Interviewer: The site on this DUF433 domain-containing protein, from the Terrabacteria group, mixes arginines, glutamates and exposed hydrophobic side chains. How does an antibody Fv cover the greasy parts without leaving charges buried and unpaired?

The target is: MIARQPGIRRGRPILAGTSVSVNRIVRWHKQGIAPEEIGRRIGHVSIAQIYAALTYYHANREAVEADMAGEDEEADRLEQEWYEAERGQR

The starting Fv is: VH: QVQLVQSGAEVKKPGASVKVSCKAFGYTFTDYYIHWVRQAPGQGLEWVGWIDSEVGETNYAQKFQGRVTMTRDTSISTAYMELSRLRSDDTAVYYCARFFRILEALNIWGQGTMVTVSS VL: DIQMTQSPSSVSASVGDRVTIACRASESISNFLNWYQQRPGKAPQLLIYAASRLRSGVPSRFSGSGSGTDFTLTINSLQPEDFATYYCQQSFYFSSTFGGGTKLEIK

Structure prediction before any mutation:
Amino acid sequence: MIARQPGIRRGRPILAGTSVSVNRIVRWHKQGIAPEEIGRRIGHVSIAQIYAALTYYHANREAVEADMAGEDEEADRLEQEWYEAERGQR
Amino acid sequence: QVQLVQSGAEVKKPGASVKVSCKAFGYTFTDYYIHWVRQAPGQGLEWVGWIDSEVGETNYAQKFQGRVTMTRDTSISTAYMELSRLRSDDTAVYYCARFFRILEALNIWGQGTMVTVSS
Amino acid sequence: DIQMTQSPSSVSASVGDRVTIACRASESISNFLNWYQQRPGKAPQLLIYAASRLRSGVPSRFSGSGSGTDFTLTINSLQPEDFATYYCQQSFYFSSTFGGGTKLEIK
């Protein structure tokens, strides 16, 4: 149910047969979104796949948390670069 | 500089097709979905669909199913939207926008491409 | 099929006024609601995400609130540069939907 595929999400764990990463599922989980609701958001995955992603997370918490923190740092950097470019245009 | 640059304005006859390009600069193109959103003159924003830049999977609004095709070329960091069998009510500005999963929002927009369909 | 309803469709206000724009979803979308500002002749720009989180560089006079089905965008102390049309967007489903827009005219 969880797979890694070269060239998809930089080899991060994904729901097998999709490009939806475990990280994305975990972010919604940490916001308090129920597994059934997460499944409805995606629309083409089973509830079993959602629970598999959450099980993977709890079995690999430190690694998943570290990887998500790296994504957040990149997001913050890109937003700051965009903001500085917009300000410079004034 | 993080930006999306779209192809120039198009004038088309009813029944023709148009293909709009959207080239990404300053970021890893395959890390983000590209959404397409159009706006008819004086009207609101209308979602057309998205493409997963990495794998090429697409999702189209039902209104456009069968007439729109979204593709991308990862070697030149470019997304495309082709709309066929054009009619006058397809006259609009067509925007591409980058979807950022962490924000769950369209955080970077192209400048827009005016497509005019007239006889 | 999520309907996103904005109100009012237009509003006229003076510099310094407080303006509130409403957005209602036809079913719960939790906090997956974004606000965009579109100035005349320009592309839309992201203003607020996750219902209430301001994008970097957005002035603190802008605020968003709500969850579930009812959301508001508030501009405290309206400035001349806030003349624009504002759109809400649900990002709960992968197939997104925009509201009809609210045109803010500054008197």

Designer: Initially, acidic VH residues face target Arg9, Arg10 and Arg24, VL phenylalanines gather around target Trp28 and Arg41, and both chains reach the target helix bearing Glu79 and Trp82. Numbering is sequential along each chain, not an antibody scheme. All structures and outcomes here are computed rather than measured, so real binding may differ.

Interviewer: What happens with VL S30Y and F94P together?

Designer: The pair is predicted to boost binding and becomes the current lead. In CDR-L1, serine only grazes target Ile33, whereas the larger tyrosine rests against Ile33 and Glu37. In CDR-L3, proline trades phenylalanine's contacts with target Arg24, Trp28 and Ile42 for contact with Arg41. Neither substitution can be credited alone.

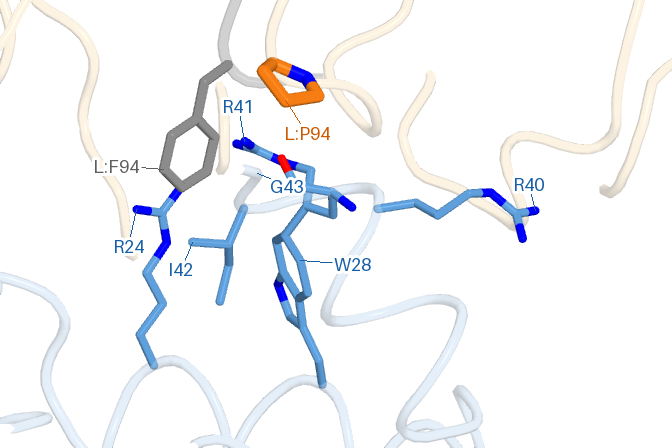
VL F94P near target Arg24, Trp28, Arg41 and Ile42, with the old side chain gray, the new one orange and target residues blue. Only one of the repeated predictions is pictured each time, with dashes for its possible hydrogen bonds; a bond that most other predictions lack is treated as absent in the text.

Interviewer: And VL R55Q, in CDR-L2?

Designer: It is computed to be unfavorable. Glutamine still lies against target Trp82 but cannot make arginine's salt bridge to Glu79, and VH Asn107 loses its hydrogen bond to that glutamate. New hydrogen bonds from VL Gln45 and Ser56 apparently do not compensate.

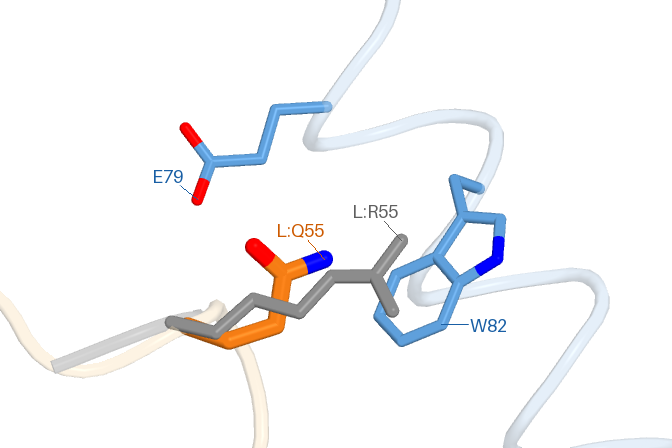
VL R55Q beside target Glu79 and Trp82.

Interviewer: How does VL Y93N fare?

Designer: It is predicted to be harmless, with no gain, so the current lead stays. This CDR-L3 tyrosine only skims target Glu37, Arg40 and Arg41, and asparagine skims just Arg41. There seems little to lose.

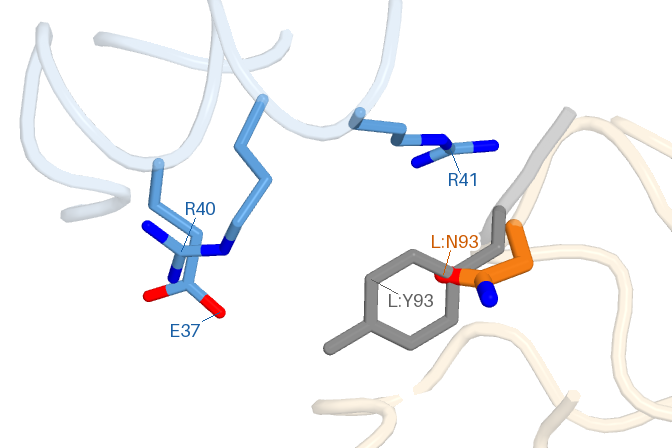
VL Y93N with target Glu37, Arg40 and Arg41.

Interviewer: What about VL S91T, in the same loop?

Designer: The design comes out level and is not kept. Serine's backbone hydrogen-bonds to target Arg41, while threonine has no persistent contact, suggesting that this bond is dispensable.

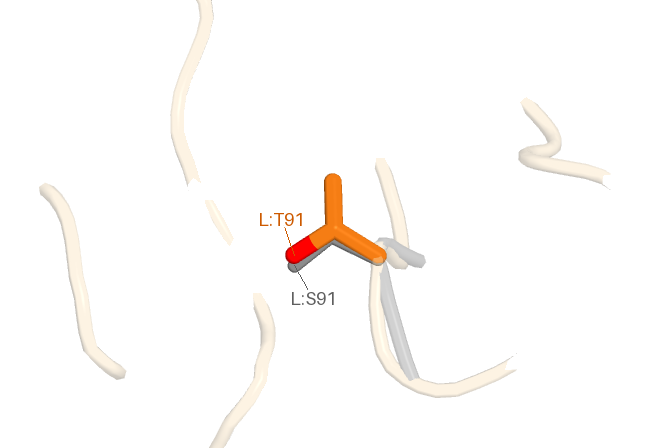
VL S91T, with no target residue close enough to draw.

Interviewer: What does VH F100V do in CDR-H3?

Designer: It is predicted to destabilize the complex. Phenylalanine covers target Ala75, which the shorter valine hardly reaches. VH Arg101 also loses contact with target Arg9, and VH Leu103 with Glu79. Despite gains elsewhere, that wider disturbance of the loop may be the cost.

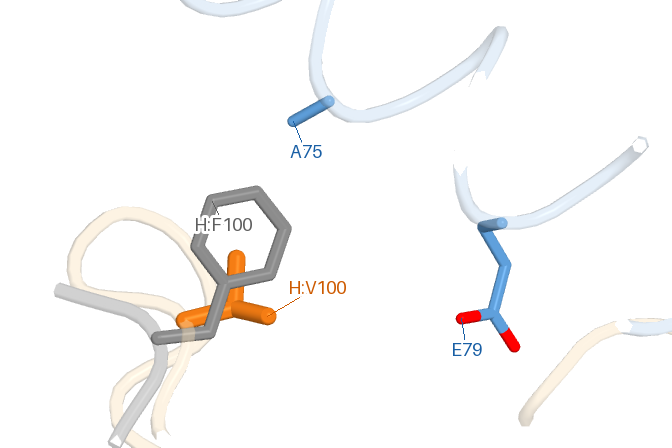
VH F100V near target Ala75 and Glu79.

Interviewer: Suppose VH N107Y comes with VL Y30N?

Designer: That design comes out behind in the prediction. The CDR-H3 tyrosine leans on target Glu79 and Trp82, but asparagine's hydrogen bond to Glu79 goes, as does the salt bridge from VL Arg55. Meanwhile, VL Asn30 retains only a glancing contact with target Ile33. Either substitution could be responsible.

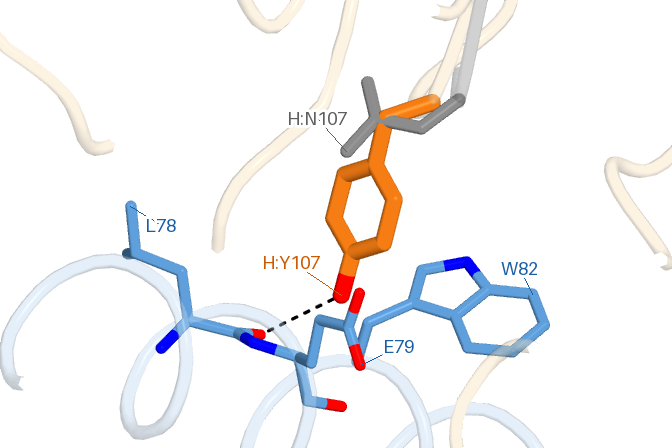
VH N107Y with target Leu78, Glu79 and Trp82.

Interviewer: And VH E54F with VL Y30R?

Designer: They are predicted to diminish binding sharply. In the current lead, Glu54 of CDR-H2 touches target Ile8 and engages Arg9 through both a salt bridge and a hydrogen bond to its backbone. Phenylalanine's side chain can form neither, and VL Tyr30's ring is removed too. The new complex cannot be placed reliably, so any structural explanation is tentative.

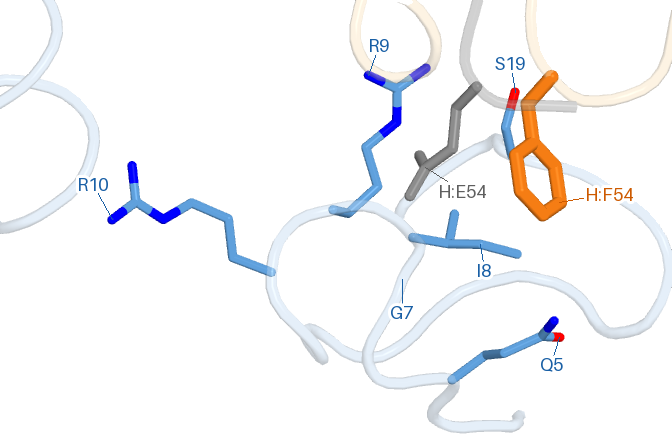
VH E54F near target Ile8, Arg9 and Arg10.

Interviewer: What about VL Y30S plus F92Y?

Designer: The combination is computed to be unfavorable. VL Tyr92 keeps the backbone hydrogen bond to target Arg41 and adds a hydrogen bond to Glu37, but both substituted positions let go of Ile33. Uncovering that hydrophobic side chain may outweigh the new bond, though the two effects cannot be separated.

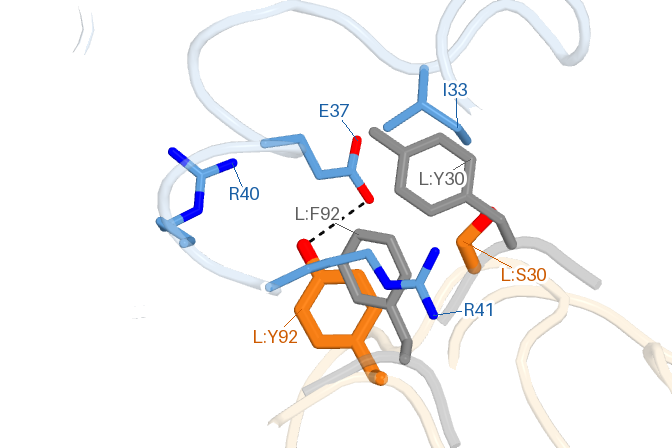
VL F92Y and Y30S with target Ile33, Glu37, Arg40 and Arg41.

Interviewer: VH R101E reverses a charge in CDR-H3. What follows?

Designer: It is predicted to stabilize the complex and joins the current lead. The old arginine lies against target Arg9 and Arg24, with its charge close to that of Arg9. Glutamate keeps the Arg24 contact and forms a salt bridge with Arg9, plausibly turning repulsion into attraction. VH Glu54 also gains a hydrogen bond to the backbone of target Ile8.

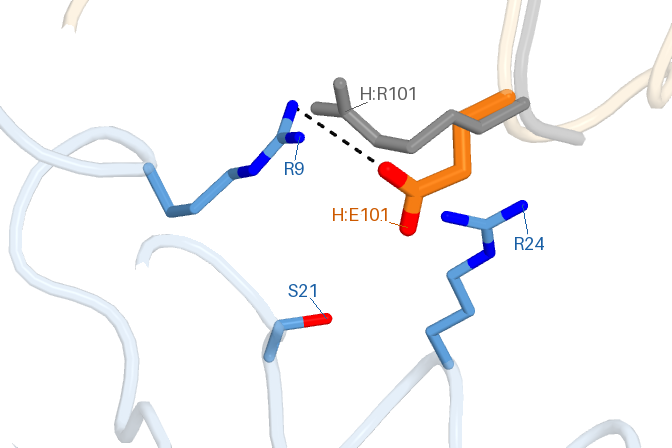
VH R101E among target Arg9, Ser21 and Arg24.

Interviewer: How about VH I108L with VL N31R?

Designer: The prediction is essentially unchanged, and neither is carried forward. Leucine loosens the CDR-H3 contact with target Trp82, while arginine, like the asparagine before it, merely brushes target Gln31.

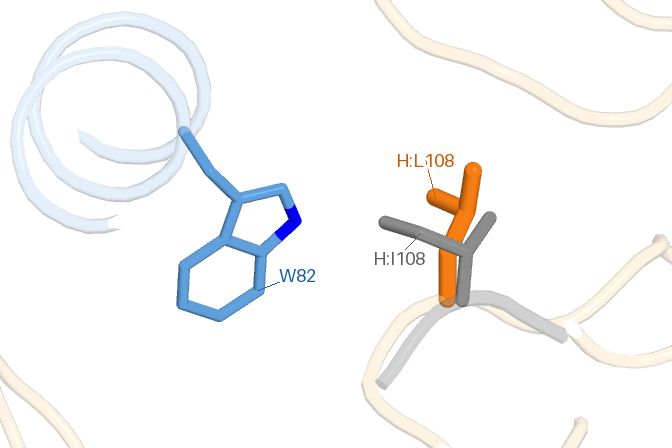
VH I108L beside target Trp82.

Interviewer: And VL Y30E together with R55K?

Designer: This design falls far behind in the prediction. The new residues still touch target Ile33 and Trp82, respectively, but lysine misses the Glu79 salt bridge despite its positive charge. VH Asn107 also loses its bond to Glu79, and VL Phe32 its contact with target Gln31. Arginine's reach and flat guanidinium group may matter, although Y30E could share the blame.

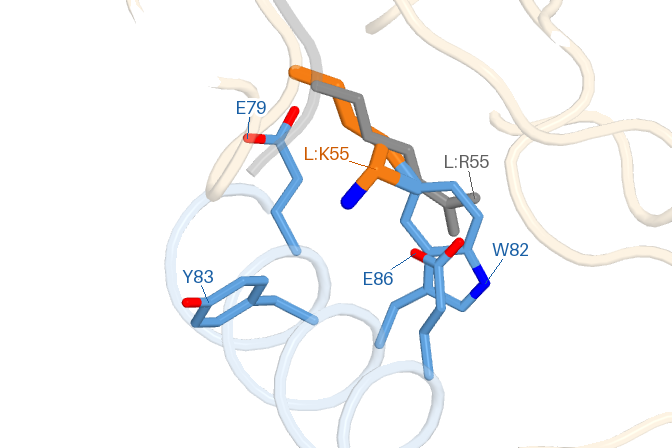
VL R55K with target Glu79, Trp82, Tyr83 and Glu86.

Interviewer: What comes of VH F100N with VL Y93A?

Designer: Together they are predicted to be harmless, but are not adopted. Asparagine leaves target Ala75, and alanine gives up the hydrogen bond that VL Tyr93 makes to Arg41 in the current lead. The contacts do not explain why this is tolerated when F100V is not, but the ring at VH position 100 is evidently not always required.

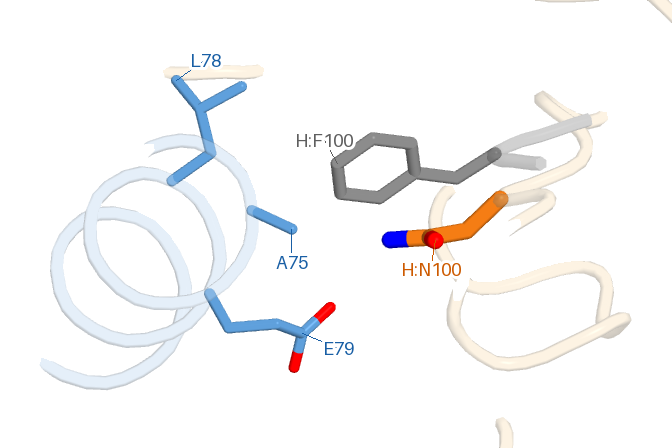
VH F100N near target Ala75, Leu78 and Glu79.

Interviewer: What if VH N107D accompanies VL R55Q?

Designer: The pair is predicted to be harmful. Aspartate puts a negative charge beside target Glu79 in place of a hydrogen bond. Glutamine hydrogen-bonds to Glu79, but the salt bridge and the Trp82 contact disappear. Since R55Q is unfavorable by itself in the earlier design, aspartate's share is uncertain.

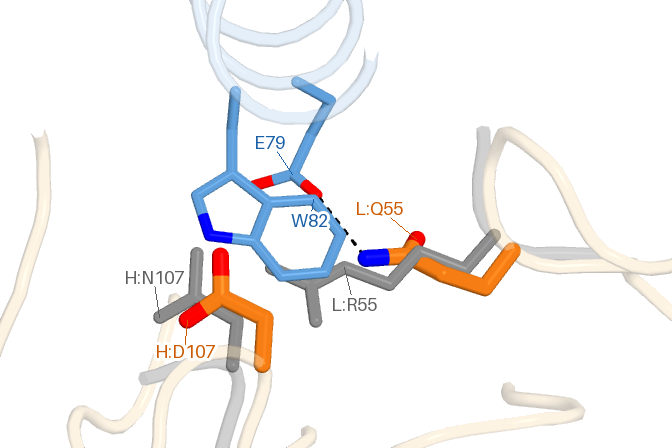
VL R55Q and VH N107D with target Glu79 and Trp82.

Interviewer: How does VL F32G compare?

Designer: It is predicted to diminish binding. The CDR-L1 phenylalanine nestles against target Trp28, Gln31 and Ile33, and glycine has no side chain to fill that space. New contacts from VL Phe92 and Tyr93 seem insufficient to replace it.

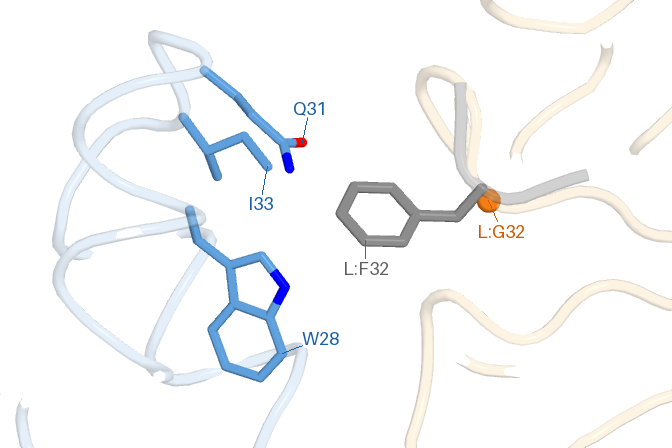
VL F32G near target Trp28, Gln31 and Ile33.

Interviewer: And VL Y93F?

Designer: This substitution is computed to be favorable and enters the current lead. Tyrosine contacts and hydrogen-bonds to target Arg41. Without the hydroxyl, the ring settles against Arg24 and Trp28 while its backbone bonds to Arg41. Since asparagine and alanine bring no gain here, the benefit probably comes from the ring's new placement. Nearby, VL Tyr30 and Asn31 gain hydrogen bonds to target Glu37 and Gln31, though some contacts go, including VH Glu104's bond to Trp28.

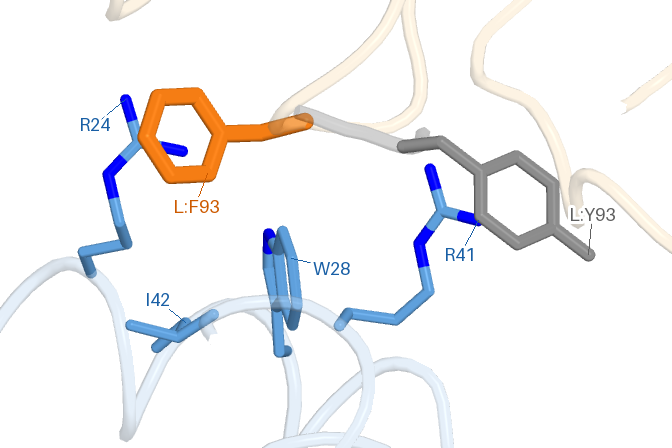
VL Y93F with target Arg24, Trp28, Arg41 and Ile42.

Interviewer: What about VH V55T, in CDR-H2?

Designer: It is computed to be neutral, and valine stays. Threonine touches target Ser19 more lightly, but its similar size and branching probably let it fit the same space.

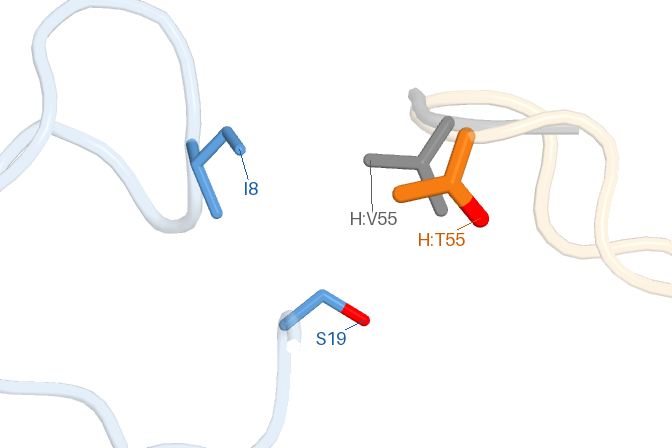
VH V55T near target Ile8 and Ser19.

Interviewer: And VH Y33W, in CDR-H1?

Designer: The prediction is about even, so tyrosine remains. Either ring sits at the fringe of target Arg9, and a new contact between VL Phe93 and target Ile42 brings no evident advantage.

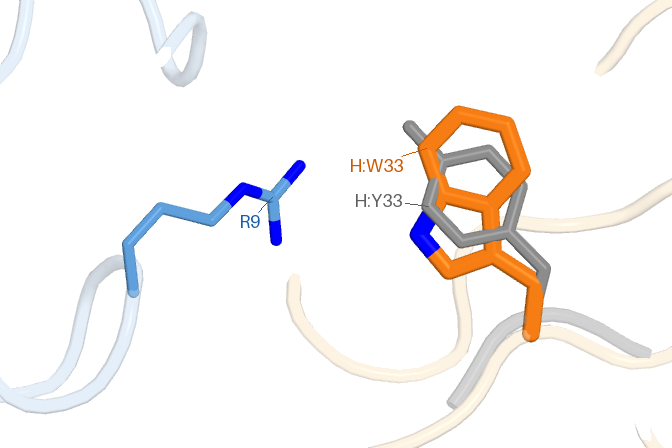
VH Y33W beside target Arg9.

Interviewer: What does VH V55Y do?

Designer: It is predicted to destabilize the complex. Tyrosine meets target Gly17 instead of Ser19. Although other contacts appear, VH Asp52 and Glu54 lose their salt bridges to target Arg9, and VH Glu101 loses the one it now makes to Arg24. The bulky ring probably displaces this acidic cluster.

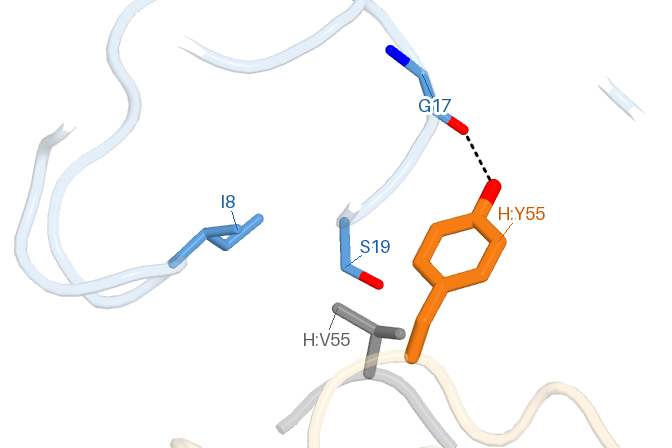
VH V55Y with target Ile8, Gly17 and Ser19.

Interviewer: Which design is best overall?

Designer: The one carrying VH R101E and VL S30Y, Y93F and F94P. It comes out far ahead of the start in the prediction, with a confidently modelled interface.

Its sequence is: VH: QVQLVQSGAEVKKPGASVKVSCKAFGYTFTDYYIHWVRQAPGQGLEWVGWIDSEVGETNYAQKFQGRVTMTRDTSISTAYMELSRLRSDDTAVYYCARFFEILEALNIWGQGTMVTVSS VL: DIQMTQSPSSVSASVGDRVTIACRASESIYNFLNWYQQRPGKAPQLLIYAASRLRSGVPSRFSGSGSGTDFTLTINSLQPEDFATYYCQQSFFPSSTFGGGTKLEIK

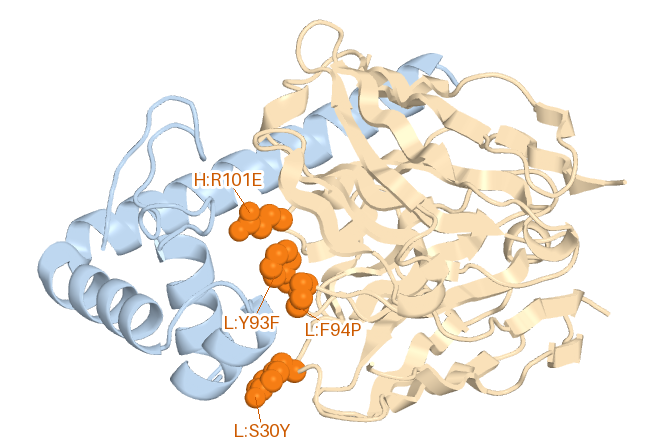
The whole final complex, with the target pale blue, the binder pale orange and side chains that differ from the start as orange spheres.

Interviewer: So what does this target want from a binder?

Designer: The predictions favor matching each patch separately. Target Arg9, Arg10 and Arg24 suit acidic partners, supplied by VH Asp31, Asp52, Glu54, Glu101 and Glu104, with the clearest evidence at position 101. Beside them, VH position 55 does best with something compact, such as valine or threonine.

Around target Trp28, Ile33 and Arg41, the predictions favor aromatic rings. VL Phe32 and Phe93 are supported by single substitutions, while the case for VL Tyr30, Phe92 and the neighboring Pro94 rests on paired ones.

On the target helix, Glu79 and Trp82 are best served by VL Arg55, which offers both charge and a broad contact surface, with neutral VH Asn107 hydrogen-bonding to Glu79. The models argue against a positive charge at VH position 101, bulk at VH position 55, stripping the CDR-L1 rings, or giving up the Glu79 salt bridge, even when new contacts appear in exchange.